# Designing a minibinder against a deazaflavin-dependent oxidoreductase

The target is a bacterial deazaflavin-dependent oxidoreductase of the nitroreductase family.

Target sequence: MQWNPILANVVRGVTRLHATLYRVVGGKGLLGKNTLIVTTRGRKTGREVPTPLLYIAEGERLYIVASFGGSDTPPHWYRNLLVHPDVKVELGGATRGYRARSLNPEEAAPLWPKLKAMYPPYDSYQKKTTRVIPIVELSPL

Starting binder sequence: QYHDLFIDFLREIVSSPKLMRKAARSREVMEPLEELMEALEEFDDDDEELRDALRAFRRIFKAERAKYRQ

All structures and effects described here come from comparing computer predictions, and none has been measured.

## Contacts with the target's first helix and the loop beyond

The first design carries E12S, and its predicted binding is weaker than that of the starting binder. In helix 1 of the binder, E12 rests against target L31. Serine may be too short to keep that contact, but the changed complex cannot be modelled reliably enough to check. The glutamate stays.

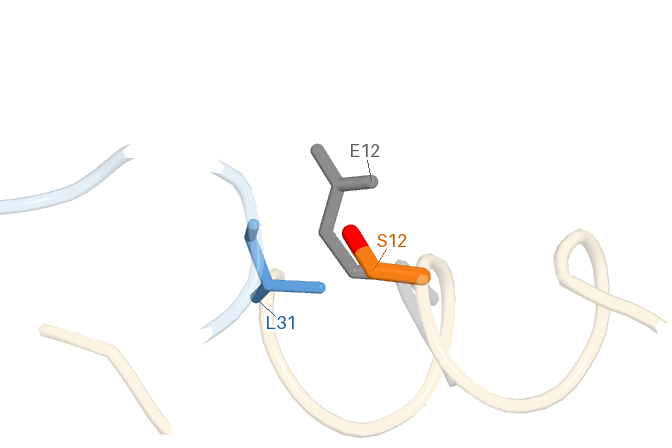
E12S beside target L31, with the old side chain in gray, the new one in orange and the target in blue. The close-ups each come from a single predicted structure, whose polar contacts are dashed; the text goes by what most predictions agree on, which may be fewer bonds.

Making F6T, V29H and L36I together sends predicted binding far below that of the starting binder. Binder F6 originally lies against target V11 and V14, while in helix 3, binder V29 meets target T20 and L21, and binder L36 covers target V10, G13 and V14. The changes disturb these hydrophobic contacts all at once, and no dependable complex emerges. The blame cannot be divided, and none is kept.

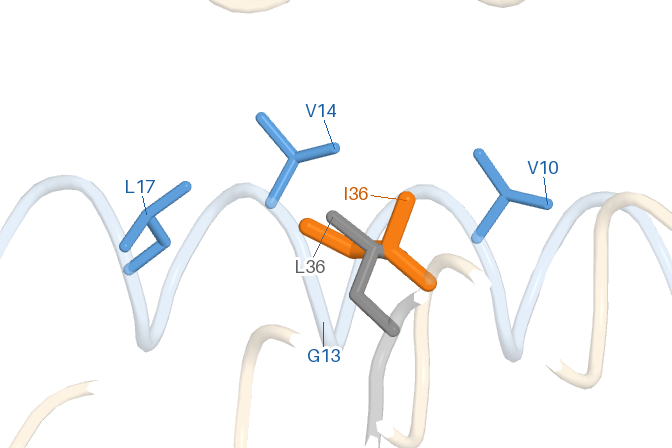
L36I with target V10, G13, V14 and L17.

L54K counts as a large loss for predicted binding. Binder L54, in helix 4, touches target V10. A charged lysine is probably a poor partner for valine and may also unsettle the binder's own core, although the model is too uncertain to show either effect. The starting binder remains the best design so far.

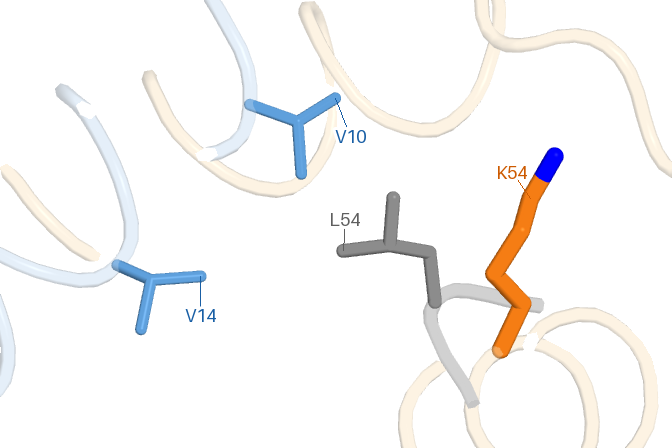
L54K in the binder, with target V10 and V14.

Put simply, F9T is predicted to make the binder hold the target much more tightly. Binder F9, in helix 1, spreads across target V14, L17, H18, L21 and L30. Threonine gives up most of that surface but stays against H18 and forms a hydrogen bond with it. Nearby, binder Y2 gains contact with target M1 and F68, and binder D4 trades its hydrogen bonds to target S67 and the backbone of F68 and G69 for one to Y125.

These shifts suggest that the smaller side chain lets the helix settle differently, while its hydroxyl supplies a partner for the polar histidine. F9T is carried forward.

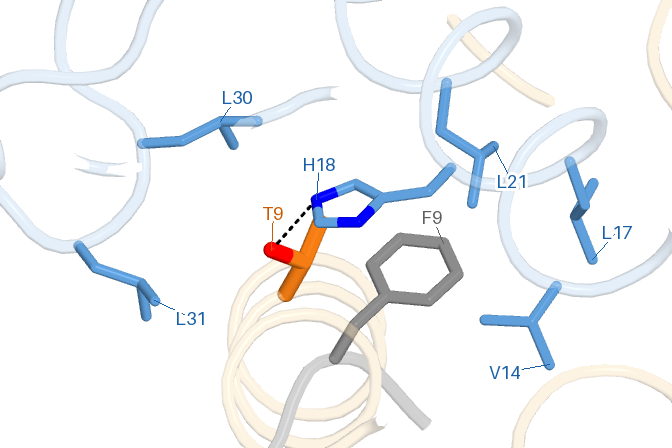
F9T with target V14, L17, H18, L21, L30 and L31.

Carrying L40Q, the binder is expected to attach about as firmly as the best design so far. Binder L40, in helix 3, leans on target V10, which glutamine only grazes. Binder Y2 leaves target V11 for S71, and binder H3 gains target V11 and V14. The leucine contact may be dispensable, or these gains may offset its loss. L40 is retained.

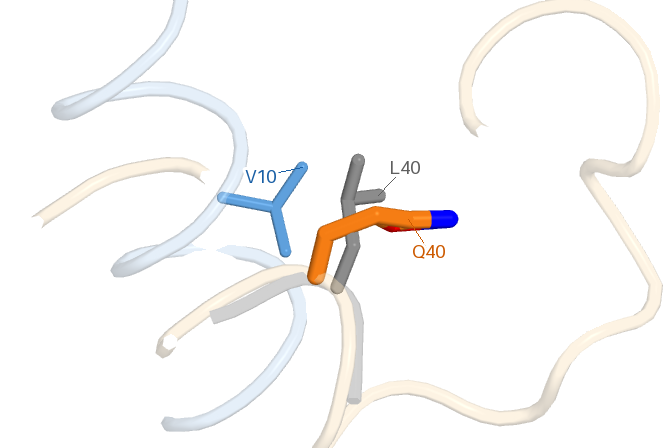
L40Q beside target V10.

## The binder's N-terminal end

Predicted binding after D8W is weaker. Binder D8, in helix 1, lightly touches target L31 and Y119, whereas tryptophan brushes L31 and K33. The large ring gains no substantial packing and removes a carboxylate that can accept a hydrogen bond from tyrosine, which may explain the loss. D8 stays.

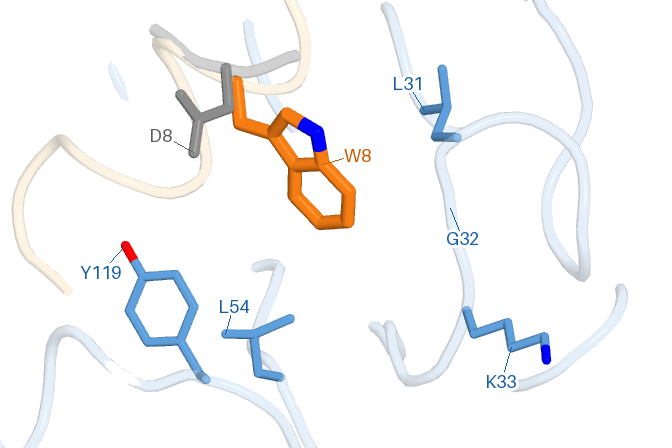
D8W with target L31, G32, K33, L54 and Y119.

Q1S raises predicted binding above that of the best design so far. The binder's first residue makes only glancing contacts, with target G69, Y125 and K128 as glutamine and with G69 and K128 as serine. The clearer differences are next door: binder Y2 leaves target V11 and gains G69 and S71, and binder H3 reaches target V14. A short terminal side chain may give Y2 room to settle against the target loop. Q1S joins F9T.

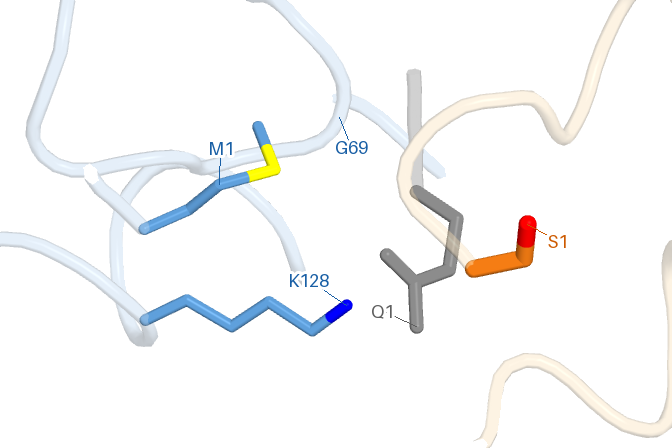
Q1S with target M1, G69 and K128.

L5I can be called neutral for predicted binding. Binder L5, in helix 1, contacts target H18, L31 and L54. Isoleucine keeps L54 and reaches Y119 in place of the others, while binder L36 loses target V10. This largely hydrophobic site seems to accept either shape, and the change is not adopted.

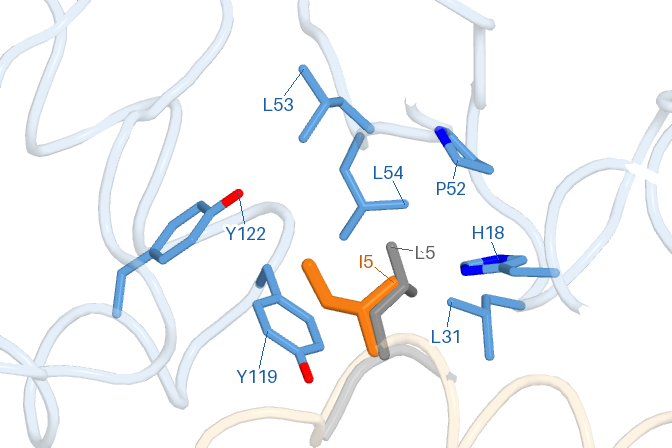
L5I with target H18, L31, P52, L53, L54, Y119 and Y122.

## Along binder helices 1 to 3

K22R is predicted to leave the binder holding the target much as before. At this position in helix 2, lysine and arginine both lie against target V25. Each offers a long stalk with a positive tip, so the similar result is chemically reasonable. Binder L36 again loses target V10, with no evident cost. K22 remains.

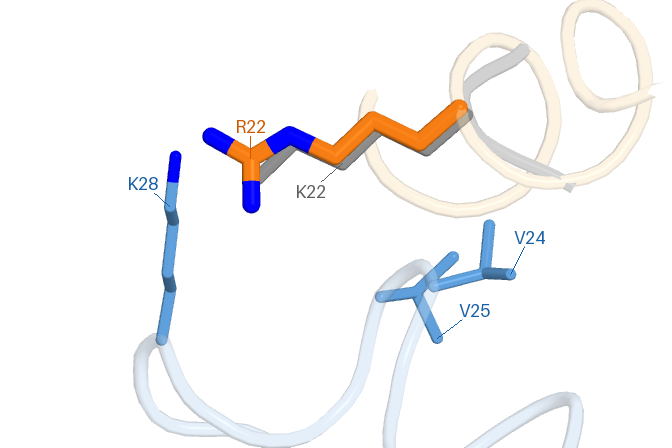
K22R with target V24, V25 and K28.

With L36A, the binder is expected to attach with roughly equal firmness. Binder L36 covers target V10, G13 and V14, but alanine reaches only G13. Glycine's lack of a side chain allows a close approach, which may make a methyl group sufficient here. The leucine is kept, although its extra reach appears to add little.

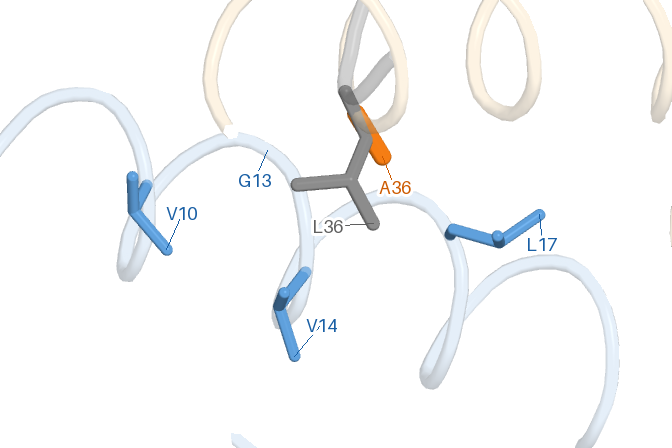
L36A with target V10, G13, V14 and L17.

Predicted binding after Y2F, E12M and V29I together is far weaker. Binder Y2 contacts target M1, F68, G69 and S71, whereas phenylalanine keeps only F68 and turns toward V11. Binder M12 still touches target L30 and L31 but lacks the hydrogen bond that glutamate makes to the L31 backbone. Binder I29 keeps target L21 and adds V24. Elsewhere, binder H3 loses target V14, and the backbone of binder S1 gains a hydrogen bond to target Y125.

Losing the glutamate's hydrogen bond would fit the earlier E12S result, but losing the tyrosine hydroxyl could matter too. No change is isolated, and all are discarded.

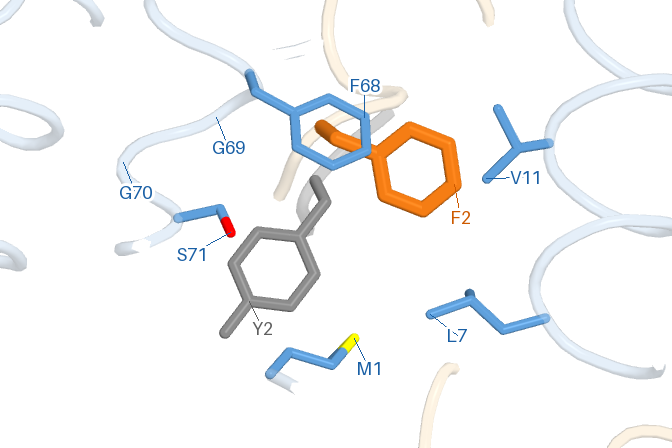
Y2F with target M1, L7, V11, F68, G69, G70 and S71.

F6Y lowers predicted binding relative to the best design so far. Binder F6 now lies against target V14, L17 and H18, and tyrosine loses L17. Binder H3, L36 and A39 also lose their contacts with target V14, V10 and N9, respectively. The added hydroxyl probably fits poorly on this mostly nonpolar surface and displaces the ring. F6 stays.

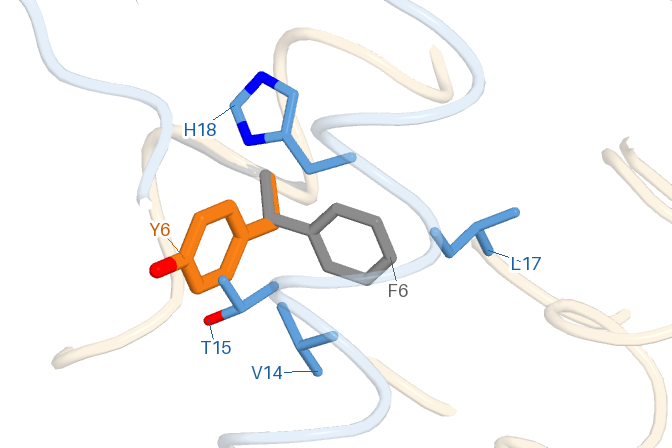
F6Y with target V14, T15, L17 and H18.

## Around target I6, L7 and V10

E42A amounts to a neutral change for predicted binding. At the end of binder helix 3, glutamate and alanine alike only skim target I6, so the charge seems to contribute little. Binder D8 loses its packing against target L31, and binder L36 loses target V10, without a clear penalty. The change is not kept.

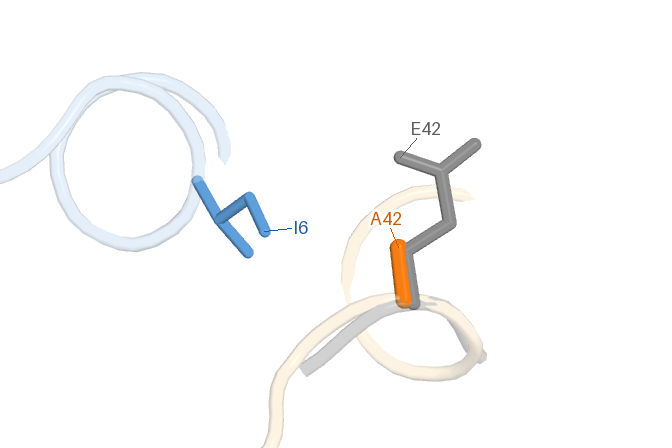
E42A beside target I6.

In short, F43M is predicted to leave the binder's grip about the same. Binder F43, in the loop after helix 3, covers target I6, L7 and V10. Methionine retains I6 and V10, suggesting that a flexible hydrophobic side chain serves here as well as a ring. F43 remains for now.

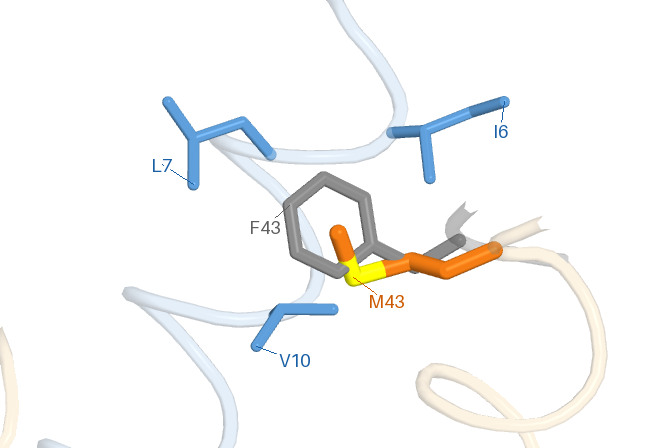
F43M with target I6, L7 and V10.

Carrying E31Q, F43L and F57L, the binder is expected to attach about as firmly as before. Binder Q31 loses the salt bridge that glutamate makes with target R16, while binder L43 preserves the contacts with target I6, L7 and V10. In helix 4, binder L57 loses hold of target L21, but binder F61 now reaches it. Binder Y2 also moves from target G69 and S71 to L7 and V11, and binder H3 loses target V14. Gains may mask losses in this combination, which is not adopted.

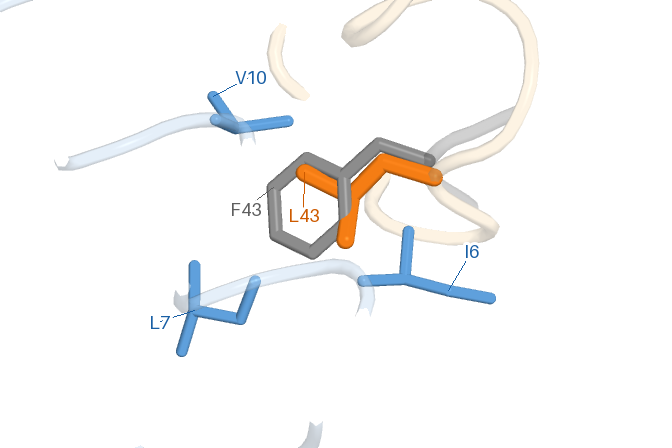
F43L with target I6, L7 and V10.

Predicted binding after L5F, A23V and F43Y together is stronger. Binder F5 keeps the leucine's contacts with target H18, L31 and L54 and extends to T35 and L53 in the target's strands. In helix 2, binder A23 only grazes target L21, V24 and V25, whereas valine sits firmly against L21. Binder Y43 covers the same target residues as phenylalanine, and binder K22 loses target V25.

Fuller packing at positions 5 and 23 is a plausible explanation, but none of these changes is tested alone. All three enter the best design so far.

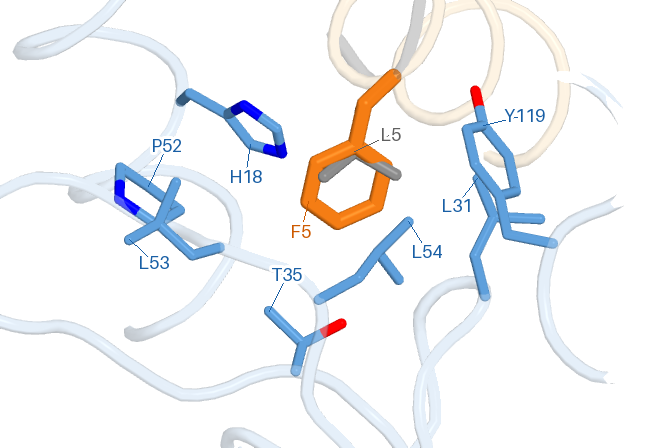
L5F with target H18, L31, T35, P52, L53, L54 and Y119.

## Around target L17

F6L brings predicted binding down from that of the best design so far. Binder L6 touches target V14, L17 and H18, just as phenylalanine does, so its immediate partners do not explain the loss. However, binder Y2 moves from target G69 and S71 to L7, V10 and V11, and binder L36 loses target V10. Taken with F6Y, this suggests that the exact shape of phenylalanine helps seat helix 1. F6 is retained.

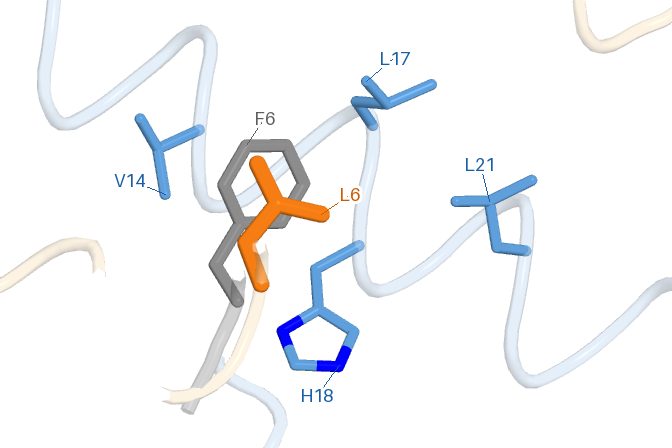
F6L with target V14, L17, H18 and L21.

The combination of S26E, L33Q and L36F counts as a loss for predicted binding. Binder E26 touches target V24 as serine does, and binder E28 gains that contact too. Binder Q33, however, no longer holds target L17, and binder F36 keeps target V10 and G13 but loses V14. Binder E12 and V29 lose their packing against target L30 and L21, respectively, and the salt bridge from binder E31 to target R16 disappears. A polar group facing L17 or a bulky ring facing G13 could shift helix 3, but the causes cannot be separated. None is kept.

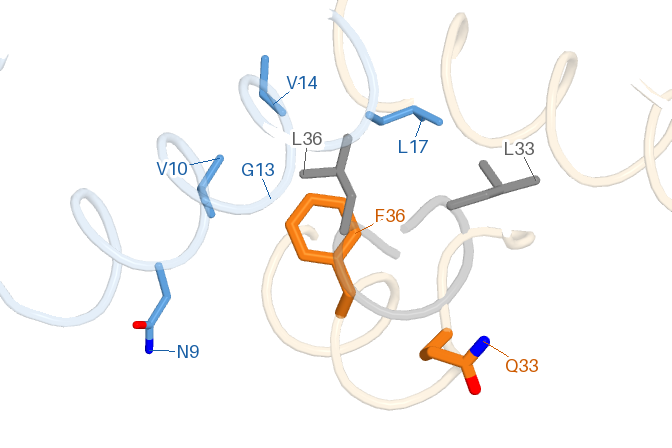
L36F and L33Q with target N9, V10, G13, V14 and L17.

L33F is predicted to make the binder hold the target about as tightly as before. Leucine and phenylalanine at this helix 3 position both rest on target L17, and binder E12 gains contact with target G29. Either hydrophobic side chain appears adequate, so L33 stays.

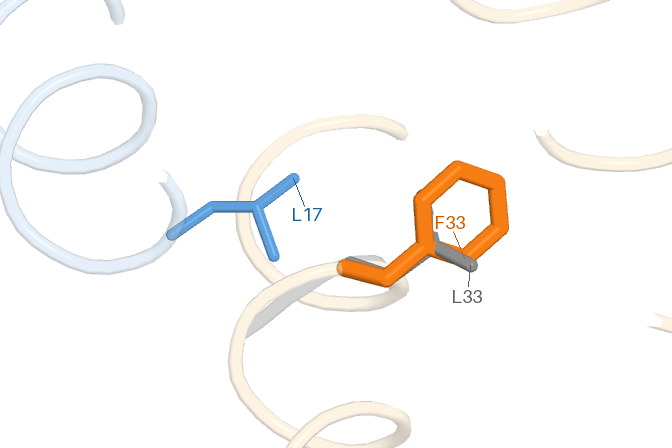
L33F beside target L17.

## The interface as a whole

The best design overall carries Q1S, L5F, F9T, A23V and F43Y. Its interface is modelled with confidence, and its predicted binding is far stronger than that of the starting binder.

Final binder sequence: SYHDFFIDTLREIVSSPKLMRKVARSREVMEPLEELMEALEEYDDDDEELRDALRAFRRIFKAERAKYRQ

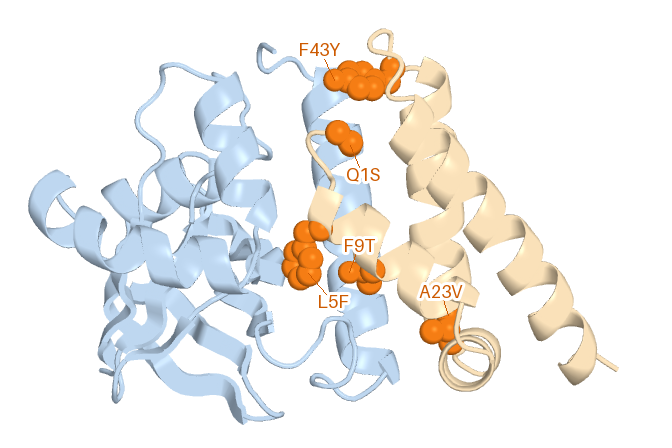
The final complex, with the target in pale blue, the binder in pale orange and the side chains that differ from the start as orange spheres.

The predictions favor a binder that covers the hydrophobic face of the target's first helix while supplying well-placed polar partners. Binder helix 1 is central. It favors phenylalanine at position 6 against target V14, L17 and H18, a small hydrogen-bonding threonine at position 9 beside target H18, and glutamate at position 12 for the backbone of target L31. Binder D4 and D8 supply hydrogen bonds to target Y125 and Y119. A short residue at position 1 is favored, with binder Y2 lying against the target loop from F68 to S71.

The best design also has phenylalanine at position 5, reaching the target's strands, and valine at position 23 against target L21, though their benefit is predicted only in combination with F43Y. Binder positions 33 and 43 accept more than one hydrophobic side chain, and positions 22, 36, 40 and 42 each tolerate a substitution. Binder E31 and E35 pair with target R16, although the E31 salt bridge is lost in one combination at no net cost.

The predictions argue against a large ring at binder position 8 or 9, tyrosine or leucine at 6, serine at 12 and lysine at 54. Added bulk is best reserved for sites where it can reach more of the target without displacing its neighbors.